# Editing a nanobody against an anti-sigma factor antagonist

The target is an anti-sigma factor antagonist from Bacillota, possibly one domain of the protein: MEMEYQVKGPYLIIQVGRELDHHQAEHIRQVLERIGRERDIRNIIFDFTKTTFMDSSGVGMLISRYRDLSMCGGTVCAAGVCPAVEKLFYVSGLHKIIRVYSEVEDVFNGQK

The starting binder is a nanobody (VHH): EVQLVESGGGLVQAGGSLRLSCVASGITLGDKLLAWYRQPPGNERDWVATIAGSSALYADSVKGRFTVSRDNAKNTLYLQMNSLEPEDTATYYCWDLESNIWGQGTLVTVSS

This is the structural model for those sequences.
């Protein structure tokens, strides 16, 4: 399973794969640890445009990243979330802590 | 038959504590995605807390006062509620988000 990431301004953009399950959650954790040895990660955008499924491992991973980044004043947000995954965000309370955008570019446009 | 049964509700003075239990039968709770919701009198159900694996997430109104946990040996989900306020008065429900199974609820009344 190949995960891609991109640095754009203050953001680290993580491309989430087709299914955010236990394996992908662990892979993301490992990638973030590796990147964190070389740079200070403060803002993460999870790009869900290819993602069709998320389970409890995915929810747990997102909570952990939110908690870690909140301790240093950073942010976690999500983009391109399909309806099924968005419903899971809502009913689990994730939407209260992780803002969902239509596209990654919308994060950079800011909001009032 | 799959059932979730809440207990531990009652009348408590403001500033007091209660521990709610949610016992499952017909399923193993394990690392499932589980949540507590509450329904204040005359209002809609509100999200309180979610537990996903070892990670937990709380609504802002209860953060720092409530703790969700589970005991897999007893197949039980807990909600420890401290520093209770009259605004915490509600029927509390546990929910297995994956199977969409709700408990019957347990009433908590917090008096001033």

The site is mostly helical. One stretch of the target presents S56, V59, G60, I63, S64 and R67, and another runs from L88 through V91 and S92 to I97. The nanobody meets them with its three CDR loops and with framework residues Y37 and W47. Numbering is sequential along each chain, not by an antibody scheme.

All structures here are modeled, and every binding outcome is a prediction from those models, not a measurement. Each variant is built on and compared with the baseline, the best design so far.

## 1. S55F

Binder S55, in CDR2, hydrogen-bonds to the target's S64 and G60 backbone while resting against G60 and I63. Against the baseline, S55F is predicted to make a far poorer binder, with no reliable pose. Phenylalanine has no hydroxyl for those bonds, and its ring probably cannot fit so close to the helix.

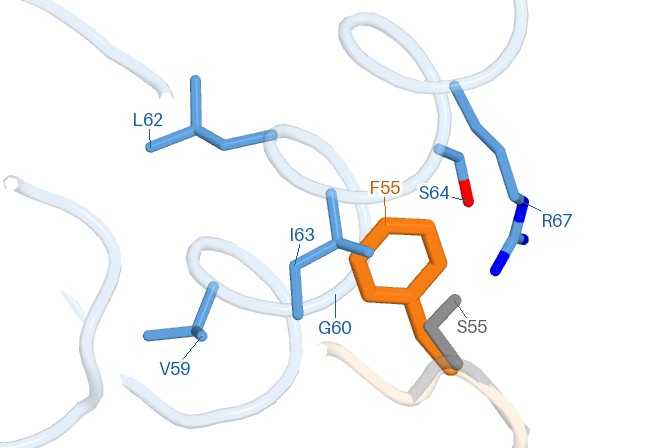
S55F overlaid on the baseline pose near target G60, I63 and S64, with the old side chain gray, the new one orange and target residues blue. Throughout, dashed lines are the polar contacts of just the one model drawn; a bond that most other predictions lack is treated as absent in the text.

## 2. A52Q/A56Y/E98L

In CDR2, A52 sits against target V59, and A56 grazes target I63 and R67. In CDR3, E98 brushes target S56. The model suggests that these edits leave affinity much lower than before, and it cannot place the binder with confidence. Glutamine may crowd the space beside V59, but the three effects cannot be separated.

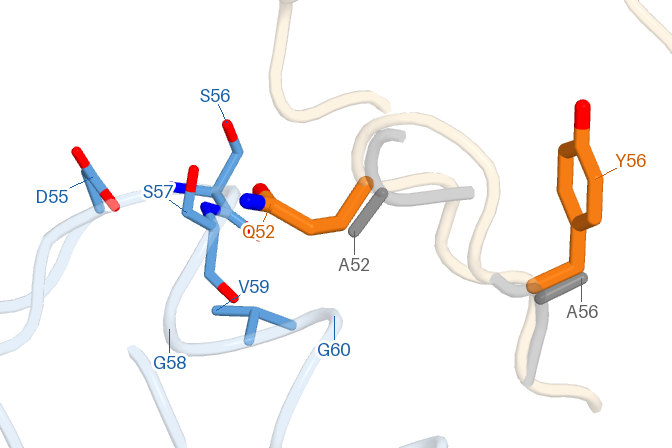
A52Q and A56Y overlaid on the baseline pose, with target S56, V59 and G60.

## 3. L33K

Binder L33, in CDR1, lies against the target's S56 and V59. Computationally, the binder carrying L33K binds very unfavorably compared with the baseline, and its pose is uncertain. Lysine likely brings a charge into a mostly nonpolar spot with nothing to balance it.

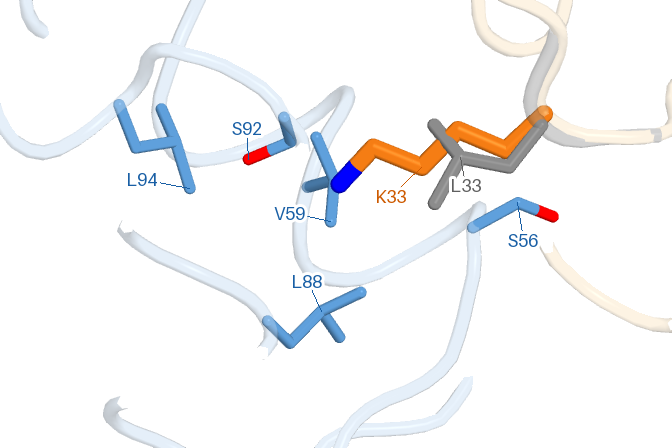
L33K overlaid on the baseline pose, with target S56, V59 and L88.

## 4. A56T/W95S/L97F

Binder A56 lightly touches target I63 and R67. In CDR3, W95 and L97 both cover target V91, and L97 also reaches S92. With these edits, the binder is expected to hold the target far more loosely, and no dependable complex emerges. Shrinking one partner of V91 while enlarging the other may spoil the fit, though no single edit can be blamed.

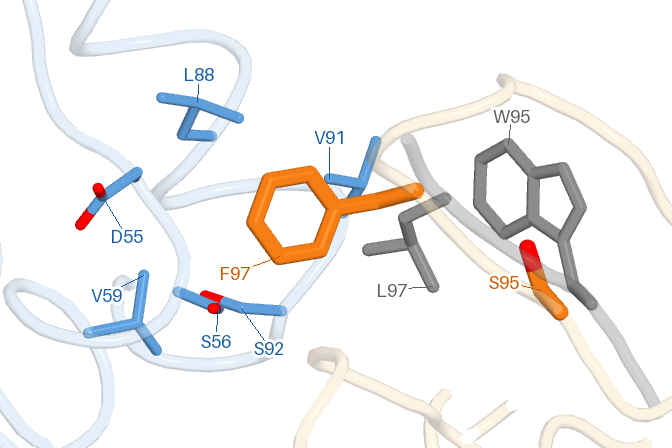
L97F and W95S, with target L88, V91 and S92.

## 5. D31G/L33V/S55Q

In CDR1, D31 skims target S56, and L33 contacts target S56 and V59. Binder S55 bonds to target G60 and S64. Upon these edits, the modeled complex forms much less readily, without a trustworthy pose. Glutamine may be too long to reproduce serine's bonds, but either CDR1 edit could also contribute.

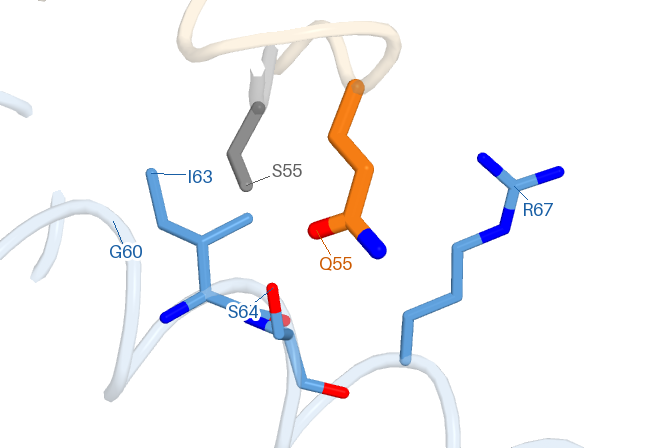
S55Q, with target G60, I63 and S64.

## 6. L33I

This edit swaps the leucine against target S56 and V59 for its isomer. L33I is predicted to leave a far poorer binder, whose position on the target is unresolved. Since size and hydrophobicity hardly change, shape is the likely cause: isoleucine branches next to the backbone, where room may be scarce.

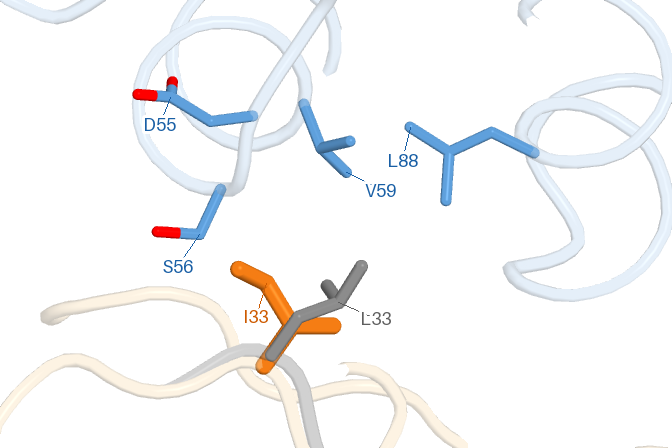
L33I overlaid on the baseline pose, with target S56, V59 and L88.

## 7. T50S

Binder T50, in CDR2, presses on target S92 and hydrogen-bonds to its backbone. The model suggests that T50S sharply lowers affinity, and it finds no convincing pose. Serine keeps the hydroxyl, so the missing methyl group may be what fills the space and aims that bond.

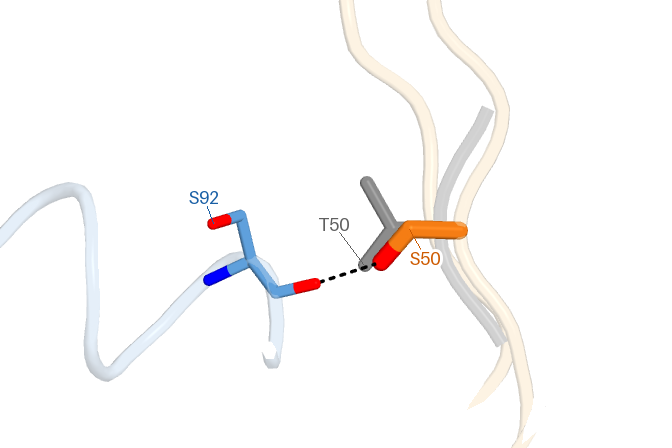
T50S, with target S92.

## 8. L57M

Binder L57, in CDR2, nestles among target I63, G93, L94 and I97. Computationally, L57M binds far less favorably than the baseline, and the docking is unreliable. Methionine is also nonpolar, but its flexible, unbranched chain may fill this patch less well than leucine's fork.

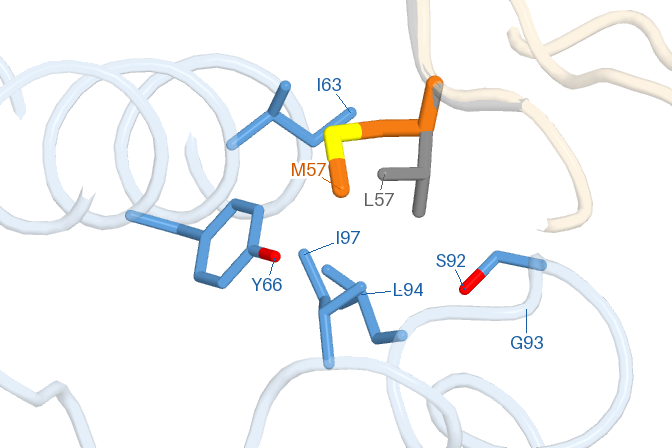
L57M overlaid on the baseline pose, with target I63, G93, L94 and I97.

## 9. A56W

Binder A56 sits at the edge of the site, just reaching target I63 and R67. With A56W, the binder is predicted to bind more tightly, and this variant becomes the baseline.

The backbone of W56 hydrogen-bonds to target R67, while binder L57 loses contact with target L94. Because the new bond uses the main chain, the gain may reflect how the loop settles more than any specific chemistry of the ring.

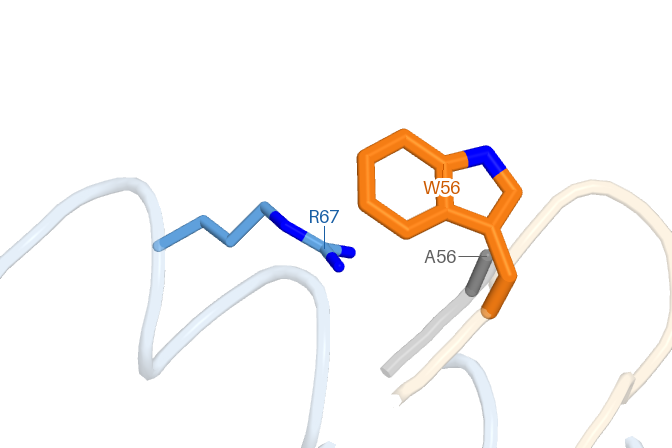
A56W, with target R67.

## 10. L33A

In the new baseline, binder L33 touches target L88 as well as S56 and V59. Upon L33A, the modeled complex forms less readily, so leucine stays.

A33 keeps the S56 and V59 contacts and bonds to S56 through its own backbone, but it cannot reach L88. Binder L97 picks up L88, and binder D31 loses a backbone bond to target S56. The shorter side chain probably leaves space that its neighbors only partly fill.

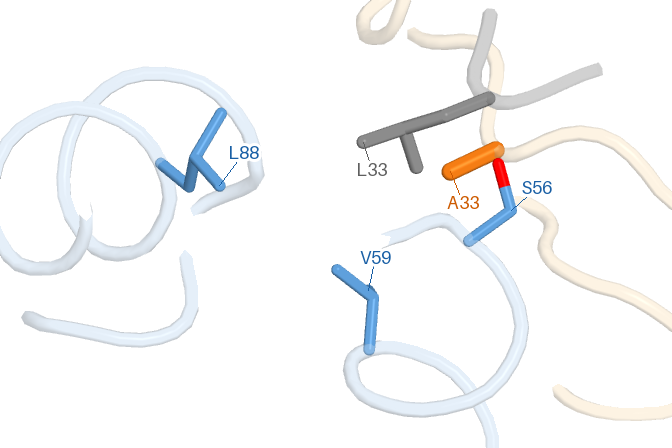
L33A, with target S56, V59 and L88.

## 11. L33A/A52S/W56A

Binder L33 covers target S56, V59 and L88, A52 meets target V59, and W56 bonds to target R67. Against the baseline, this variant is predicted to be a much poorer binder, with no credible pose. It combines an unfavorable edit with the reversal of a favorable one, so it says little about A52S itself.

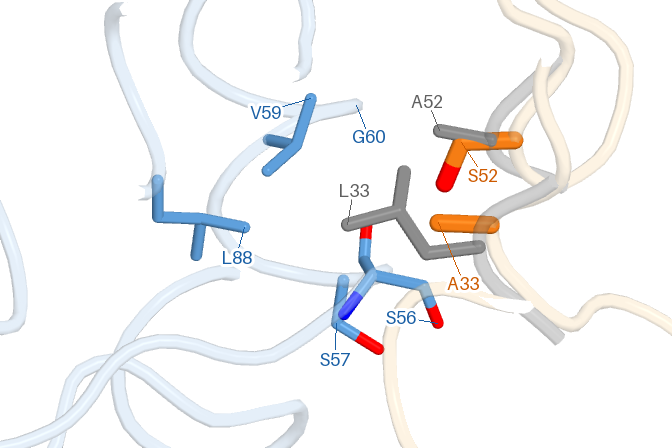
A52S and L33A overlaid on the baseline pose, with target S56, V59 and G60.

## 12. L97D

Binder L97 rests on the target's V91 and S92. The model suggests that L97D leaves affinity lower than before. Aspartate gives up both contacts and only grazes target L88, although binder L33 now reaches S92. A short, charged side chain is probably a poor cover for this nonpolar surface.

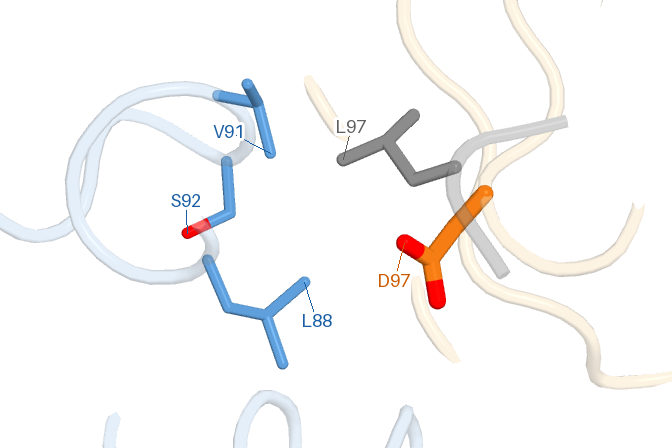
L97D, with target L88, V91 and S92.

## 13. L97Y

The same leucine over target V91 and S92 now becomes aromatic. Computationally, L97Y binds unfavorably compared with the baseline. Tyrosine keeps V91 and adds L88 but loses S92. Reaching a hydrophobic neighbor is apparently not enough, and the broad ring may fit awkwardly.

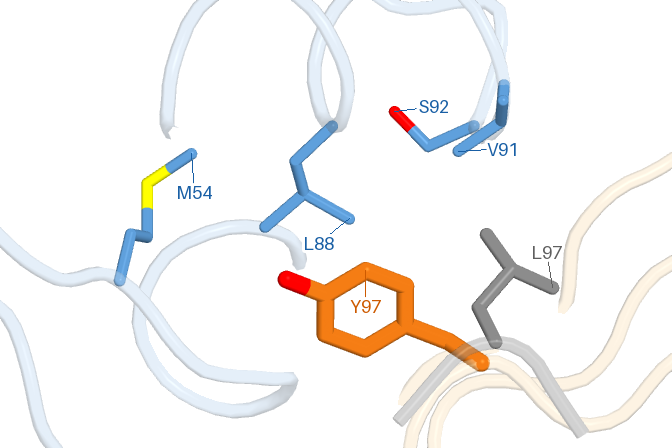
L97Y, with target L88, V91 and S92.

## 14. L97I

Here the leucine on target V91 and S92 changes only its branching. With L97I, the binder is expected to bind more tightly, and the edit joins A56W in the baseline.

Binder I97 contacts V91 but no longer S92, so the contacts alone do not explain the gain. Taken with aspartate and tyrosine, the result suggests a preference for a compact aliphatic side chain.

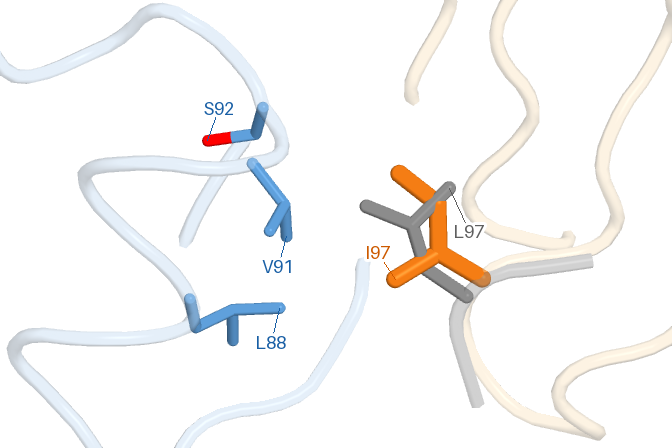
L97I, with target L88, V91 and S92.

## 15. L33A

With isoleucine at binder position 97, L33 still touches target S56, V59 and L88. Upon L33A, the predicted complex again forms less readily, and the baseline stands.

A33 once more gains a backbone bond to target S56 and gives up L88. Binder D31 and W56 lose their backbone bonds, and binder S55 stops packing on target G60. Binder E98 moves against target S56 and D55, bringing two negative charges together. The cost seems to spread across the loops.

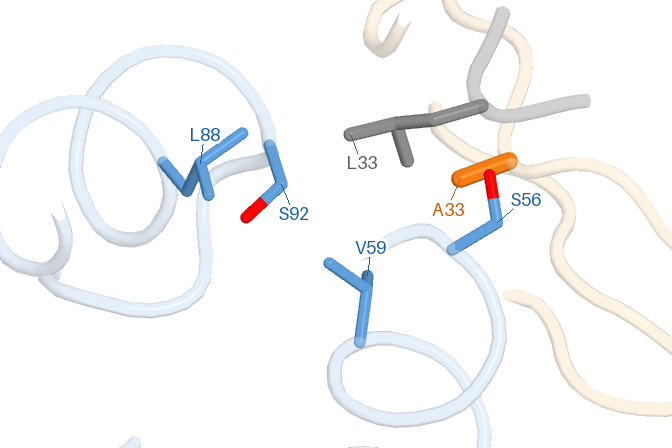
L33A, with target S56, V59, L88 and S92.

## 16. L33A/A52S/W95I

Binder L33 contacts target S56, V59 and L88, A52 lies on target V59, and W95 lies on target V91. Against the baseline, these edits are predicted to make a better binder, and all three are carried forward.

A33 bonds to target S56 through its own backbone, and the new hydroxyl of S52 bonds to the backbone of that same serine. I95 only skims V91, but framework Y37 now packs on V91 and adds a bond to the backbone of target Y90. Binder L57 trades target G93 for I63, and binder D31 and W56 lose their backbone bonds.

Trimming two large side chains may let the surfaces settle together differently. The credit belongs to the combination: L33A alone is unfavorable, and neither other edit is tested singly.

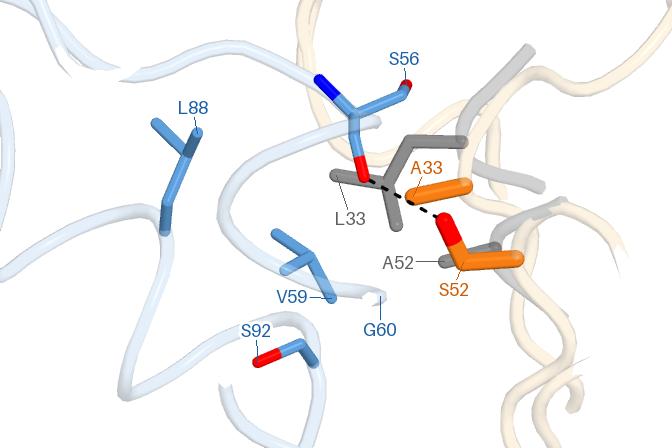
L33A and A52S, with target S56, V59, G60 and L88.

## 17. W56E

Binder W56 now leans on target R67. The model suggests that W56E leaves affinity about where it was, so tryptophan stays. E56 bonds to R67 through its backbone, and no salt bridge appears despite the opposite charges. In this setting the position seems to tolerate quite different side chains.

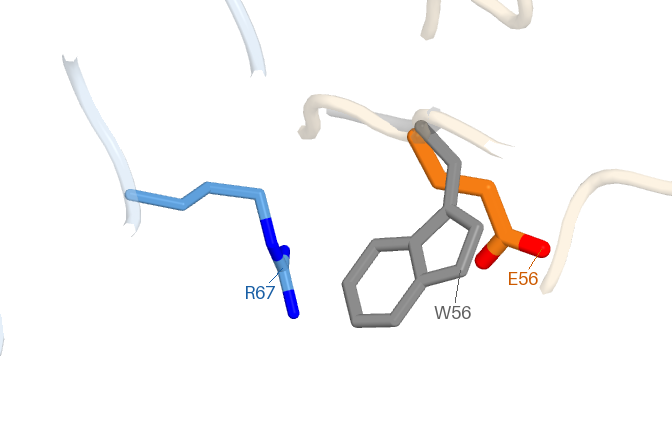
W56E, with target R67.

## 18. D31T/S55G/L57R

Binder D31 brushes target S56, S55 bonds to target G60 and S64, and L57 lies against target I63, Y66 and I97. Computationally, this variant binds far less favorably than the baseline, with no firm pose. Glycine removes a bonding hydroxyl, and arginine brings charge to a hydrophobic patch. Either could be costly, but the edits are not separated.

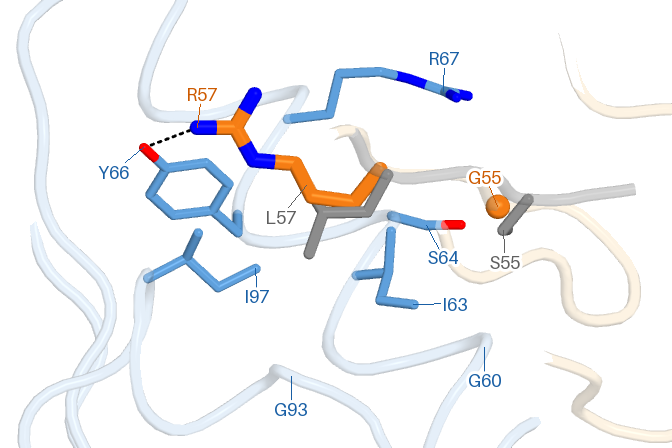
L57R and S55G, with target G60, I63, S64, Y66 and I97.

## 19. K32L

Binder K32, in CDR1, makes only glancing contact with target S56. With K32L, the binder is predicted to bind about as before, and the baseline is kept. Leucine touches S56 just as lightly, which suggests that this side chain contributes little.

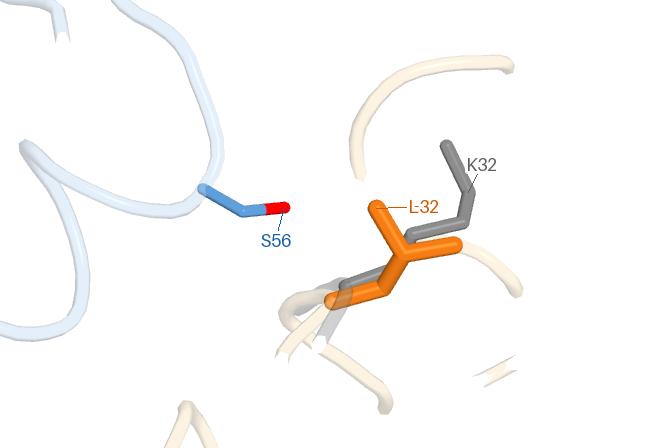
K32L, with target S56.

## What this target wants from a binder

The best design is variant 16, carrying L33A/A52S/A56W/W95I/L97I relative to the start: EVQLVESGGGLVQAGGSLRLSCVASGITLGDKALAWYRQPPGNERDWVATISGSSWLYADSVKGRFTVSRDNAKNTLYLQMNSLEPEDTATYYCIDIESNIWGQGTLVTVSS

It is predicted to bind far better than the starting nanobody, and its interface is modeled with confidence.

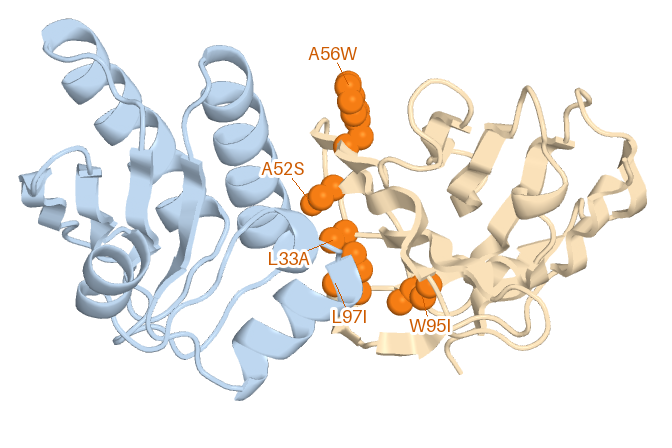
The whole final complex, with the target pale blue, the binder pale orange and side chains that differ from the start as orange spheres.

The predictions favor a close fit with hydrogen bonds to the target's backbone. Binder Y37 bonds to the main chain of target Y90 and V91, and W47 and T50 to that of S92. Binder S52 and S55 do the same at target S56 and G60, with S55 also bonding to S64. Y37 and W47 are never varied, but the models argue for keeping threonine at 50 and a small hydroxyl side chain at 55.

Nonpolar patches favor aliphatic side chains of a particular shape: leucine at binder 57 against target I63, Y66 and I97, and isoleucine at binder 97 over target V91 and S92. Binder 33 depends on its neighbors, with leucine preferred until alanine arrives together with S52 and I95. At the rim, binder 56 beside target R67 improves from alanine to tryptophan and later accepts glutamate, while 32 takes lysine or leucine. Binder E98 bonds to target S56 but sits near the like charge of target D55, a compromise no single edit tests.

The predictions disfavor charge at binder 33 or 97, an aromatic ring at 55 or 97, and even the conservative swaps L33I, T50S and L57M. In the center of this interface, shape appears to matter as much as chemical class.